How do you grip a site that combines a strand's backbone, a patch of oily side chains and several flexible, positively charged arginines? Backbone needs hydrogen-bond partners, oily groups need cover, and charged groups are already comfortable in water. That is the problem posed by this surface of bacterial hypoxanthine phosphoribosyltransferase.

The target sequence: MDKKETIKYFSRMENLEMVITKEEIQTKISDIATVINSDYADKDPIFIGVLNGSFMFMADLLRKIKLNCEVDFIKISSYADATRTSGTVRLIKDISADINGRHVIIVEDIVDTGLTVRFLKRRMQDSGTLSVEFISLLFKETDASVGVKIKYVGFNIPNKYVVGYGLDYAQKLRSLESIYTMRELPPE

The starting design, an 86-residue minibinder: DEGSILNYDPDRNTVDAGFNDGDPDDVLYARPSEDGEDINALVVYSDGGTVFWFLDLYNLDREERLARVRALERQIRAERRAHRAQ

Predicted structure:
């Protein structure tokens, strides 16, 4: 089966099992935003979304933020689909904002190994920020994520392949409003 | 090291970066963090393009560190070949 046929086969809706509904996601986002609005009152935070996967979460979250804030994006690690098991991050597009002396909030779609967290925390601290904190919609509880500290976590999930709400399989399925797992996993 | 472009020494926490292939127009810079938990690398291509790489070495033993550095070297070489093929 060629690559296009494989992607089409595994991205079928019949292969998807819903694990987090759109309603659950939106309720969680409202709860997180309420806490952030309190925690960052008068701090003028900058939110940095980690592209591509965080874009839906970021957009929905920002509509519920009541703070005087800035928004920027960073894009990392899409070359050759290098896995996080390699420990490598490639910086594709850095932020444009000057974050020296700022309170920074990094918005992630999913944390599984802490690789992105360690990279971004180091990079943002080296830029002279006042604080760096992370929001992640999903946190995979694995041996690799032990000790990774995320201030705001949406949902703790088991170590399963998930798609939807910005998360993709071969660039497909990002636009689904809910989060699903795959019944059959593609070879890789 | 003849095949290495980073020449990483985990015991000394040092790198000695270079492409070592007789093409002086592309440049590789690299620096390990003082705590030994990561390596940053920057490739500057002859056309002025740049690529920044971060390698996470957190909580790895000596053999795991060496394996990850070799993997990064392969990725850097592969991207360089792809860049040149444009």
């Amino acid at each position: 089966m060629d690559k296009k046929e494989t992607i089409k086969y595994f991205s079928r809706m019949e292969n998807l099992e819903m694990v987090i509904t759109k309603e659950e996601i939106q309720t969680k986002i409202s709860d997180i935003a309420t806490v952030i609005n309190s925690d960052y009152a008068d701090k003028d935070p900058i939110f940095i979304g980690v592209l591509n996967g965080s874009f839906m979460f970021m957009a929905d979250l920002l509509r519920k933020i009541k703070l005087n804030c800035e928004v920027d994006f960073i894009k990392i690690s899409s070359y050759a689909d290098a896995t996080r098991t390699s420990g490598t991050v490639r910086l594709i597009k850095d932020i444009s904002a000057d974050i020296n002396g700022r309170h920074v909030i990094i918005v992630e779609d999913i944390v599984d190994t802490g690789l992105t967290v360690r990279f971004l925390k180091r990079r943002m601290q080296d830029s002279g920020t006042l604080s760096v904190e992370f929001i992640s919609l999903l946190f995979k509880e694995t041996d690799a994520s032990v000790g990774v500290k995320i201030k705001y976590v949406g949902f703790n999930i088991p170590n399963k392949y998930v798609v939807g709400y910005g998360l993709d399989y071969a660039q497909k399925l990002r636009s689904l409003e809910s989060i699903y797992t795959m019944r059959e996993l593609p070879p890789e | 090291d003849e095949g290495s472009i980073l020449n990483y020494d985990p015991d000394r926490n040092t790198v000695d970066a270079g492409f070592n292939d007789g093409d002086p127009d592309d440049v590789l810079y690299a620096r390990p963090s003082e705590d030994g938990e990561d390596i940053n690398a920057l490739v500057v291509y002859s056309d002025g393009g740049t690529v920044f790489w971060f390698l996470d070495l957190y909580n790895l033993d000596r053999e795991e560190r060496l394996a990850r550095v070799r993997a990064l070297e392969r990725q850097i070489r592969a991207e360089r070949r792809a860049h040149r093929a444009q």

The binder's third strand pairs with the target's backbone at G87, V89 and L91. Its helix lies alongside, and its acidic D35, E37 and D38 face target R122. Each mutant is built on the best design so far and compared with it. All structures and outcomes here are computed predictions about the interface, not measurements.

Does the L55R mutant bind the target less or more avidly than the starting design?

Prediction: Far less avidly. Binder L55, on the third strand, rests against target G87. With arginine there is no reliable bound structure, perhaps because a long, charged side chain suits this close approach poorly.

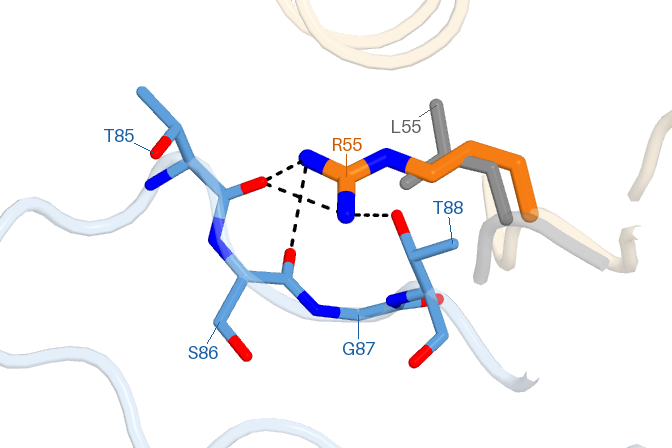
L55R near target S86, G87 and T88, with the old side chain gray, the new one orange and target residues blue. Dashes in these pictures mark polar contacts in a single prediction; only those that persist from model to model count as bonds in the text.

Does L55N, at the same position, bind more tightly than the starting design?

Prediction: No, binding is much weaker. Asparagine is close to leucine in size, yet it too leaves the binder's placement uncertain. Both results suggest that this position needs hydrophobic character.

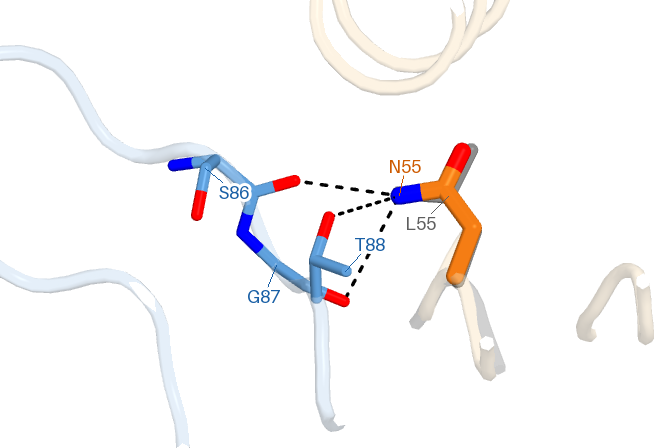
L55N beside target S86, G87 and T88.

Any binding benefit from R68M?

Prediction: None, it's a liability. From the binder's helix, R68 hydrogen-bonds to the backbone of target T85 and lies against target S86 and G87. Methionine cannot donate that bond, which may be why no convincing complex emerges.

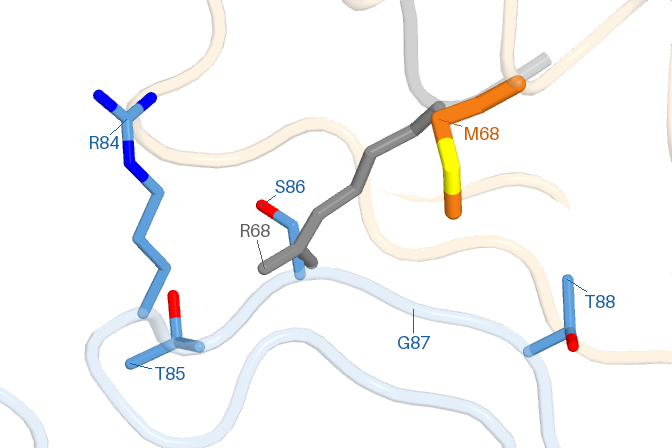
R68M beside target T85, S86 and G87.

Does D56K make the binder less effective?

Prediction: Yes, far less effective. Binder D56 pairs backbones with target G87, touches target L115 and forms a salt bridge with target R118. Lysine would put positive charge beside that arginine, a plausible reason the mutant finds no dependable position.

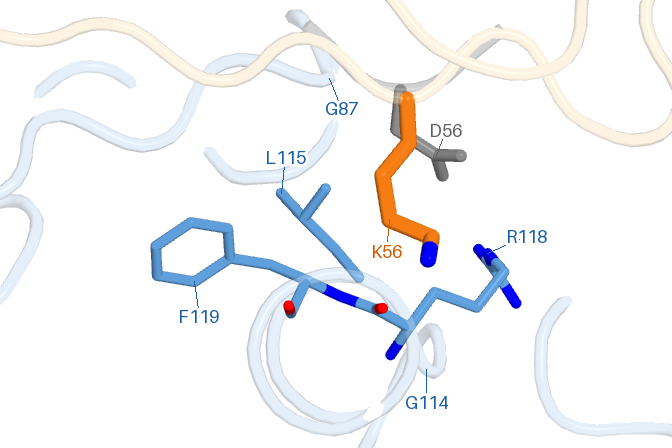
D56K, overlaid on the earlier design's pose, with target G87, L115 and R118.

Is D56N a neutral change as far as binding goes?

Prediction: No, it's detrimental. Asparagine keeps aspartate's shape without its charge, and the docking again becomes uncertain. Removing the charge costs less than reversing it, which suggests that attraction to target R118 matters.

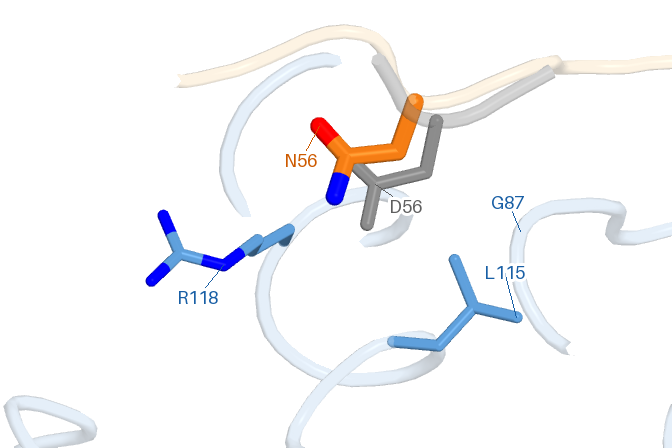
D56N with target G87, L115 and R118.

Does E79I bind less or more avidly than the best design so far?

Prediction: Less avidly. E79, on the binder's helix, makes a salt bridge with target R90. Isoleucine offers that arginine no charge, which may account for the poorly defined complex.

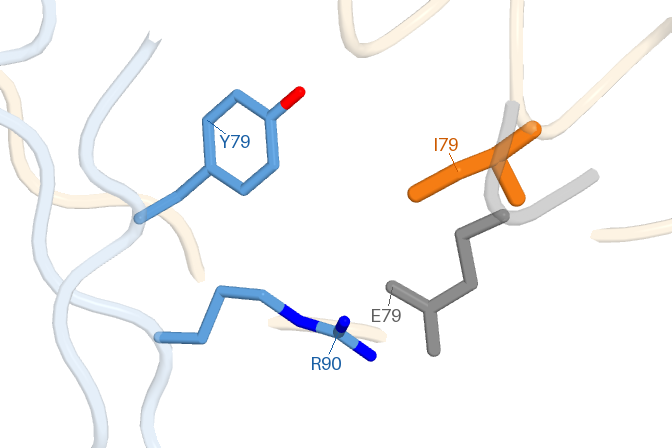
E79I with target Y79 and R90.

Does L72Y tighten the binder's hold on the target?

Prediction: No, binding is much weaker. L72 on the binder's helix only grazes target T88, so its contacts don't explain the loss. The mutant has no trustworthy placement; perhaps the larger ring disturbs how the helix sits.

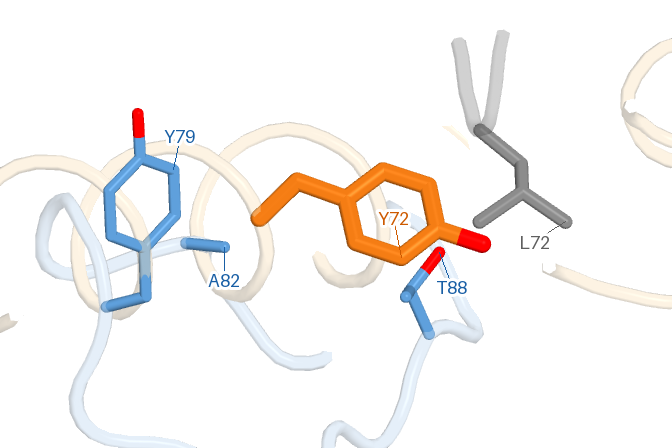
L72Y, overlaid on the earlier design's pose, with target Y79, A82 and T88.

Any binding benefit from F54V?

Prediction: None, it's a major liability. Binder F54 pairs backbones with target V89 and nestles against target V89, L115 and F119. Valine suits strands but probably cannot reach across this oily patch, and no clear binding arrangement remains.

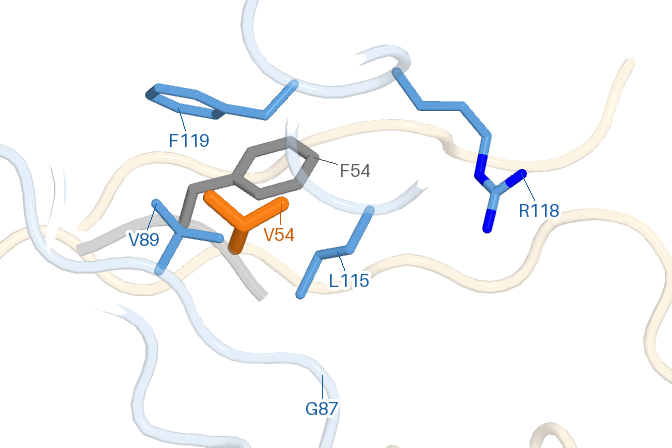
F54V with target V89, L115 and F119.

Does D38S make the binder less effective?

Prediction: No, more effective. On the binder's second strand, D38 forms a salt bridge with target R122, whereas serine only brushes it. Binder L55 also loses its contact with target G87. Lost contacts don't explain a gain, though a smaller, neutral residue may relieve crowding among the binder's acids. D38S is carried forward.

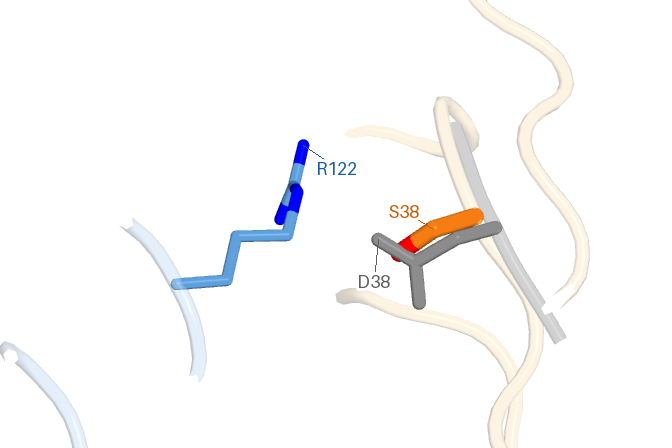
D38S beside target R122.

Is S33D neutral for binding?

Prediction: No, it's detrimental. Binder S33, in a loop, hardly reaches target R122. Aspartate gains a salt bridge there, but binder D35 loses its own, suggesting that the acids compete for one partner.

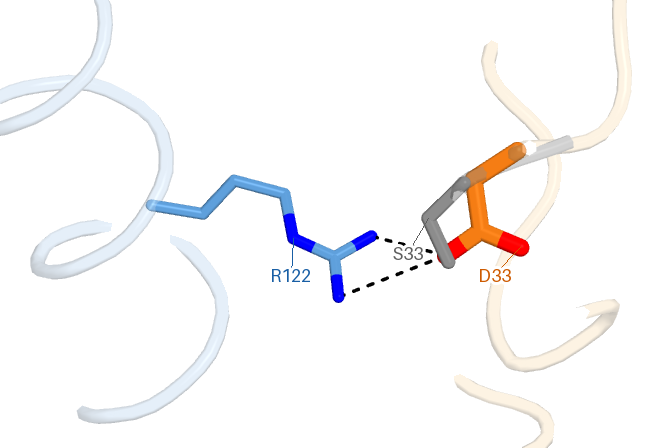
S33D beside target R122.

Does the R74T mutant bind less or more avidly?

Prediction: About equally avidly. Neither side chain at this position on the binder's helix keeps a steady contact with the target, which fits the indifference. R74 stays.

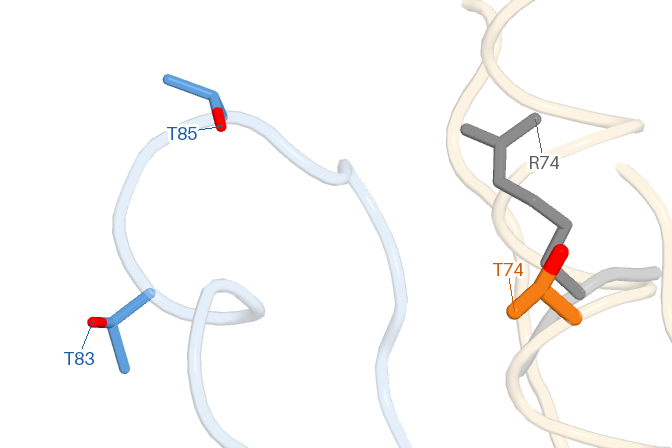
R74T with target T83 and T85.

Does L72N bind more tightly than the best design so far?

Prediction: No, binding is far weaker. Leucine's glancing contact with target T88 gives way to an uncertain complex. Since both tyrosine and asparagine fare badly, leucine's shape and oiliness may support the binder's own packing.

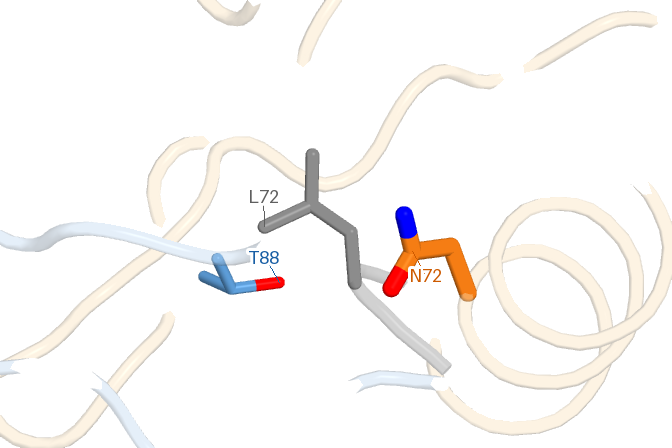
L72N, overlaid on the earlier design's pose, with target T88.

Any binding benefit from D35N?

Prediction: None, it's a liability. The salt bridge from binder loop residue D35 to target R122 dwindles to a faint touch, and binder E37 loses its bridge too. The charge at 35 may hold this whole loop against the arginine.

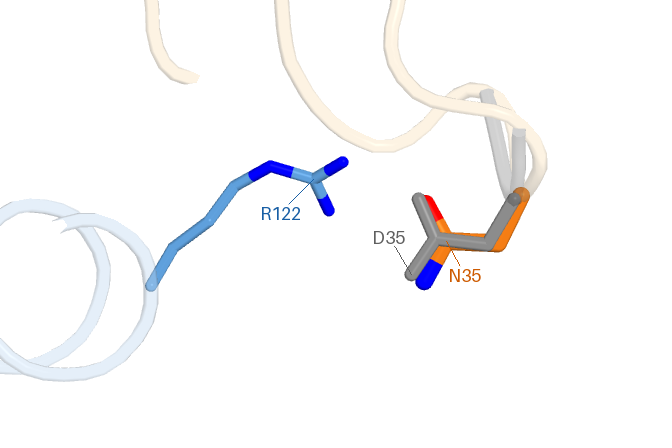
D35N beside target R122.

Does E79D leave the binder less effective?

Prediction: No, more effective. Aspartate keeps the salt bridge with target R90 and also packs against it, while binder Q75 gains a hydrogen bond to target S86. The shorter acid may let the helix settle more snugly. E79D joins D38S.

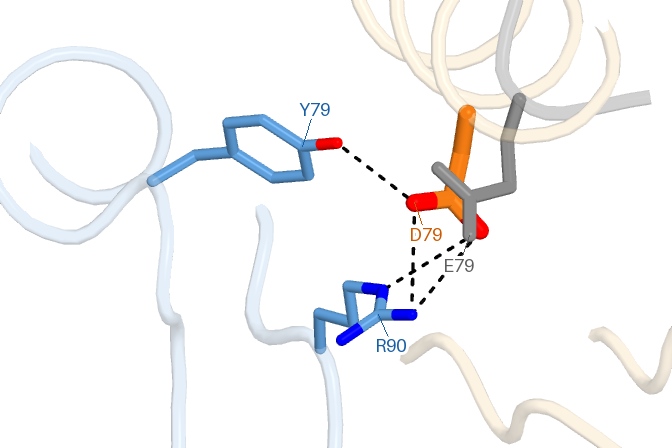
E79D with target Y79 and R90.

Is S38E a neutral change?

Prediction: No, it's strongly detrimental. Where serine scarcely meets target R122, glutamate lies against it and forms a salt bridge, but binder E37 loses its bridge. A longer side chain here may disrupt the arrangement around the arginine.

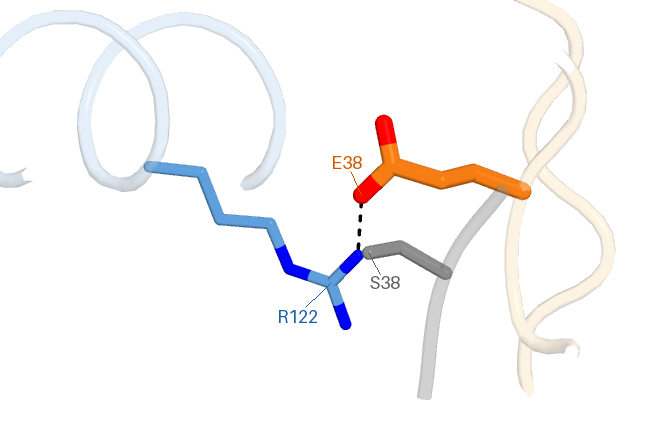
S38E beside target R122.

Does Q75I bind less or more avidly than the best design so far?

Prediction: More avidly. Q75 on the binder's helix hydrogen-bonds to target S86 and touches target T88. Isoleucine gives up that bond but packs against target Y79, A82 and T88, and binder S38 gains a hydrogen bond to target R122. The broader nonpolar contact probably outweighs the lost bond. Q75I is kept.

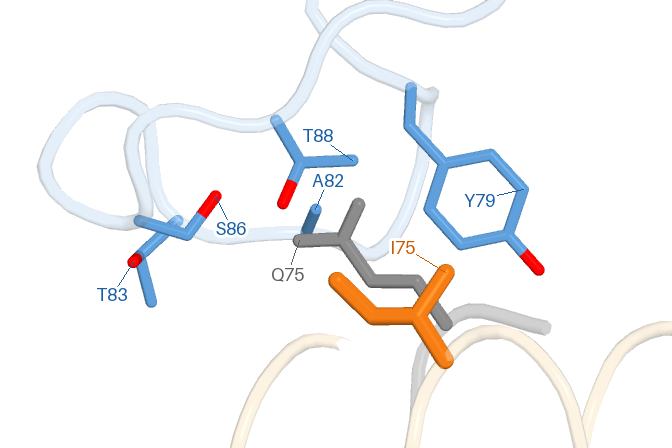
Q75I with target Y79, A82, S86 and T88.

Does V51E give tighter binding?

Prediction: No, binding is essentially unchanged. V51, on the binder's third strand, leans on target R90. Glutamate keeps that contact and adds a salt bridge, but binder D79 loses its bridge to the same arginine, apparently an even trade. V51 stays.

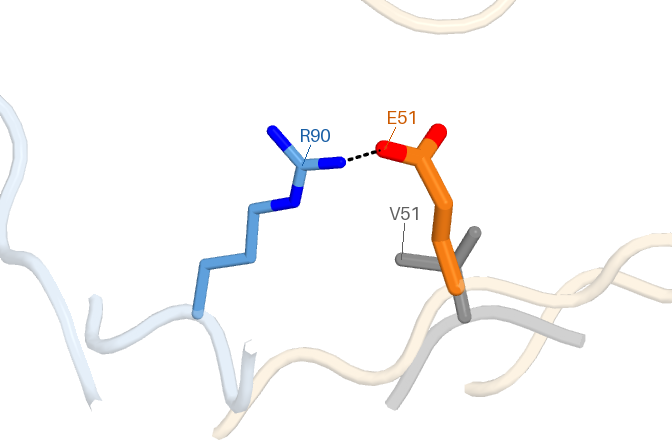
V51E beside target R90.

Any binding benefit from S38Q?

Prediction: None, it's a major liability. Glutamine keeps serine's hydrogen bond to target R122 and adds packing, but binder F52 loses contact with target F119. As with aspartate and glutamate, extra bulk may be the trouble, here without any charge.

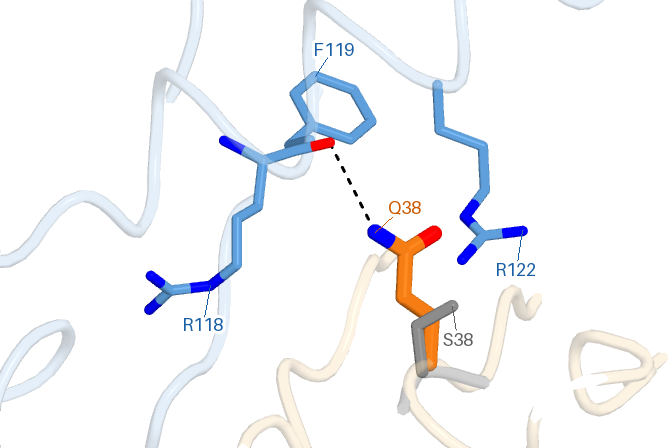
S38Q with target R118, F119 and R122.

The best design overall carries D38S, Q75I and E79D. It is predicted to bind far better than the start, with a confidently modelled interface.

Its sequence: DEGSILNYDPDRNTVDAGFNDGDPDDVLYARPSEDGESINALVVYSDGGTVFWFLDLYNLDREERLARVRALERIIRADRRAHRAQ

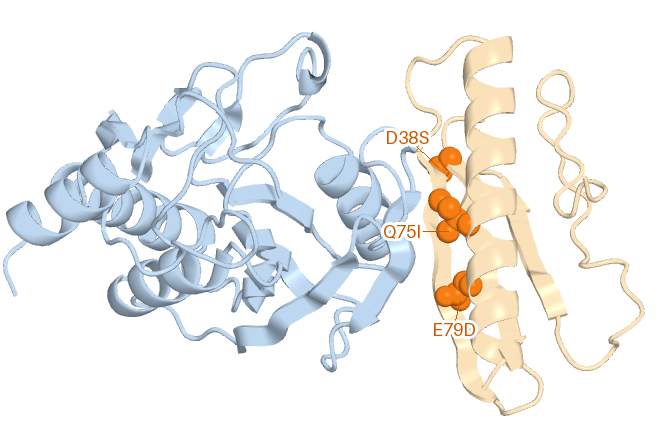
The final complex, with the target pale blue, the binder pale orange and side chains that differ from the start as orange spheres.

So what does this target want? The predictions favor a binder strand whose F52, F54 and D56 pair with the target's backbone, with aromatic rings covering target V89, L91, L115 and F119. On the binder's helix, they favor hydrophobic isoleucine at 75 and arginine at 68. Binder leucines 55 and 72 are worth keeping despite their sparse contacts.

For the arginines, the predictions favor well-placed aspartates: binder D56 for target R118, binder D79 for target R90, and binder D35 for target R122, supported by a small serine at binder position 38. They argue against neutralizing those acids, shrinking binder F54 or enlarging binder S38. An extra acid aimed at an arginine that already has a partner tends to displace an existing salt bridge, with no predicted gain.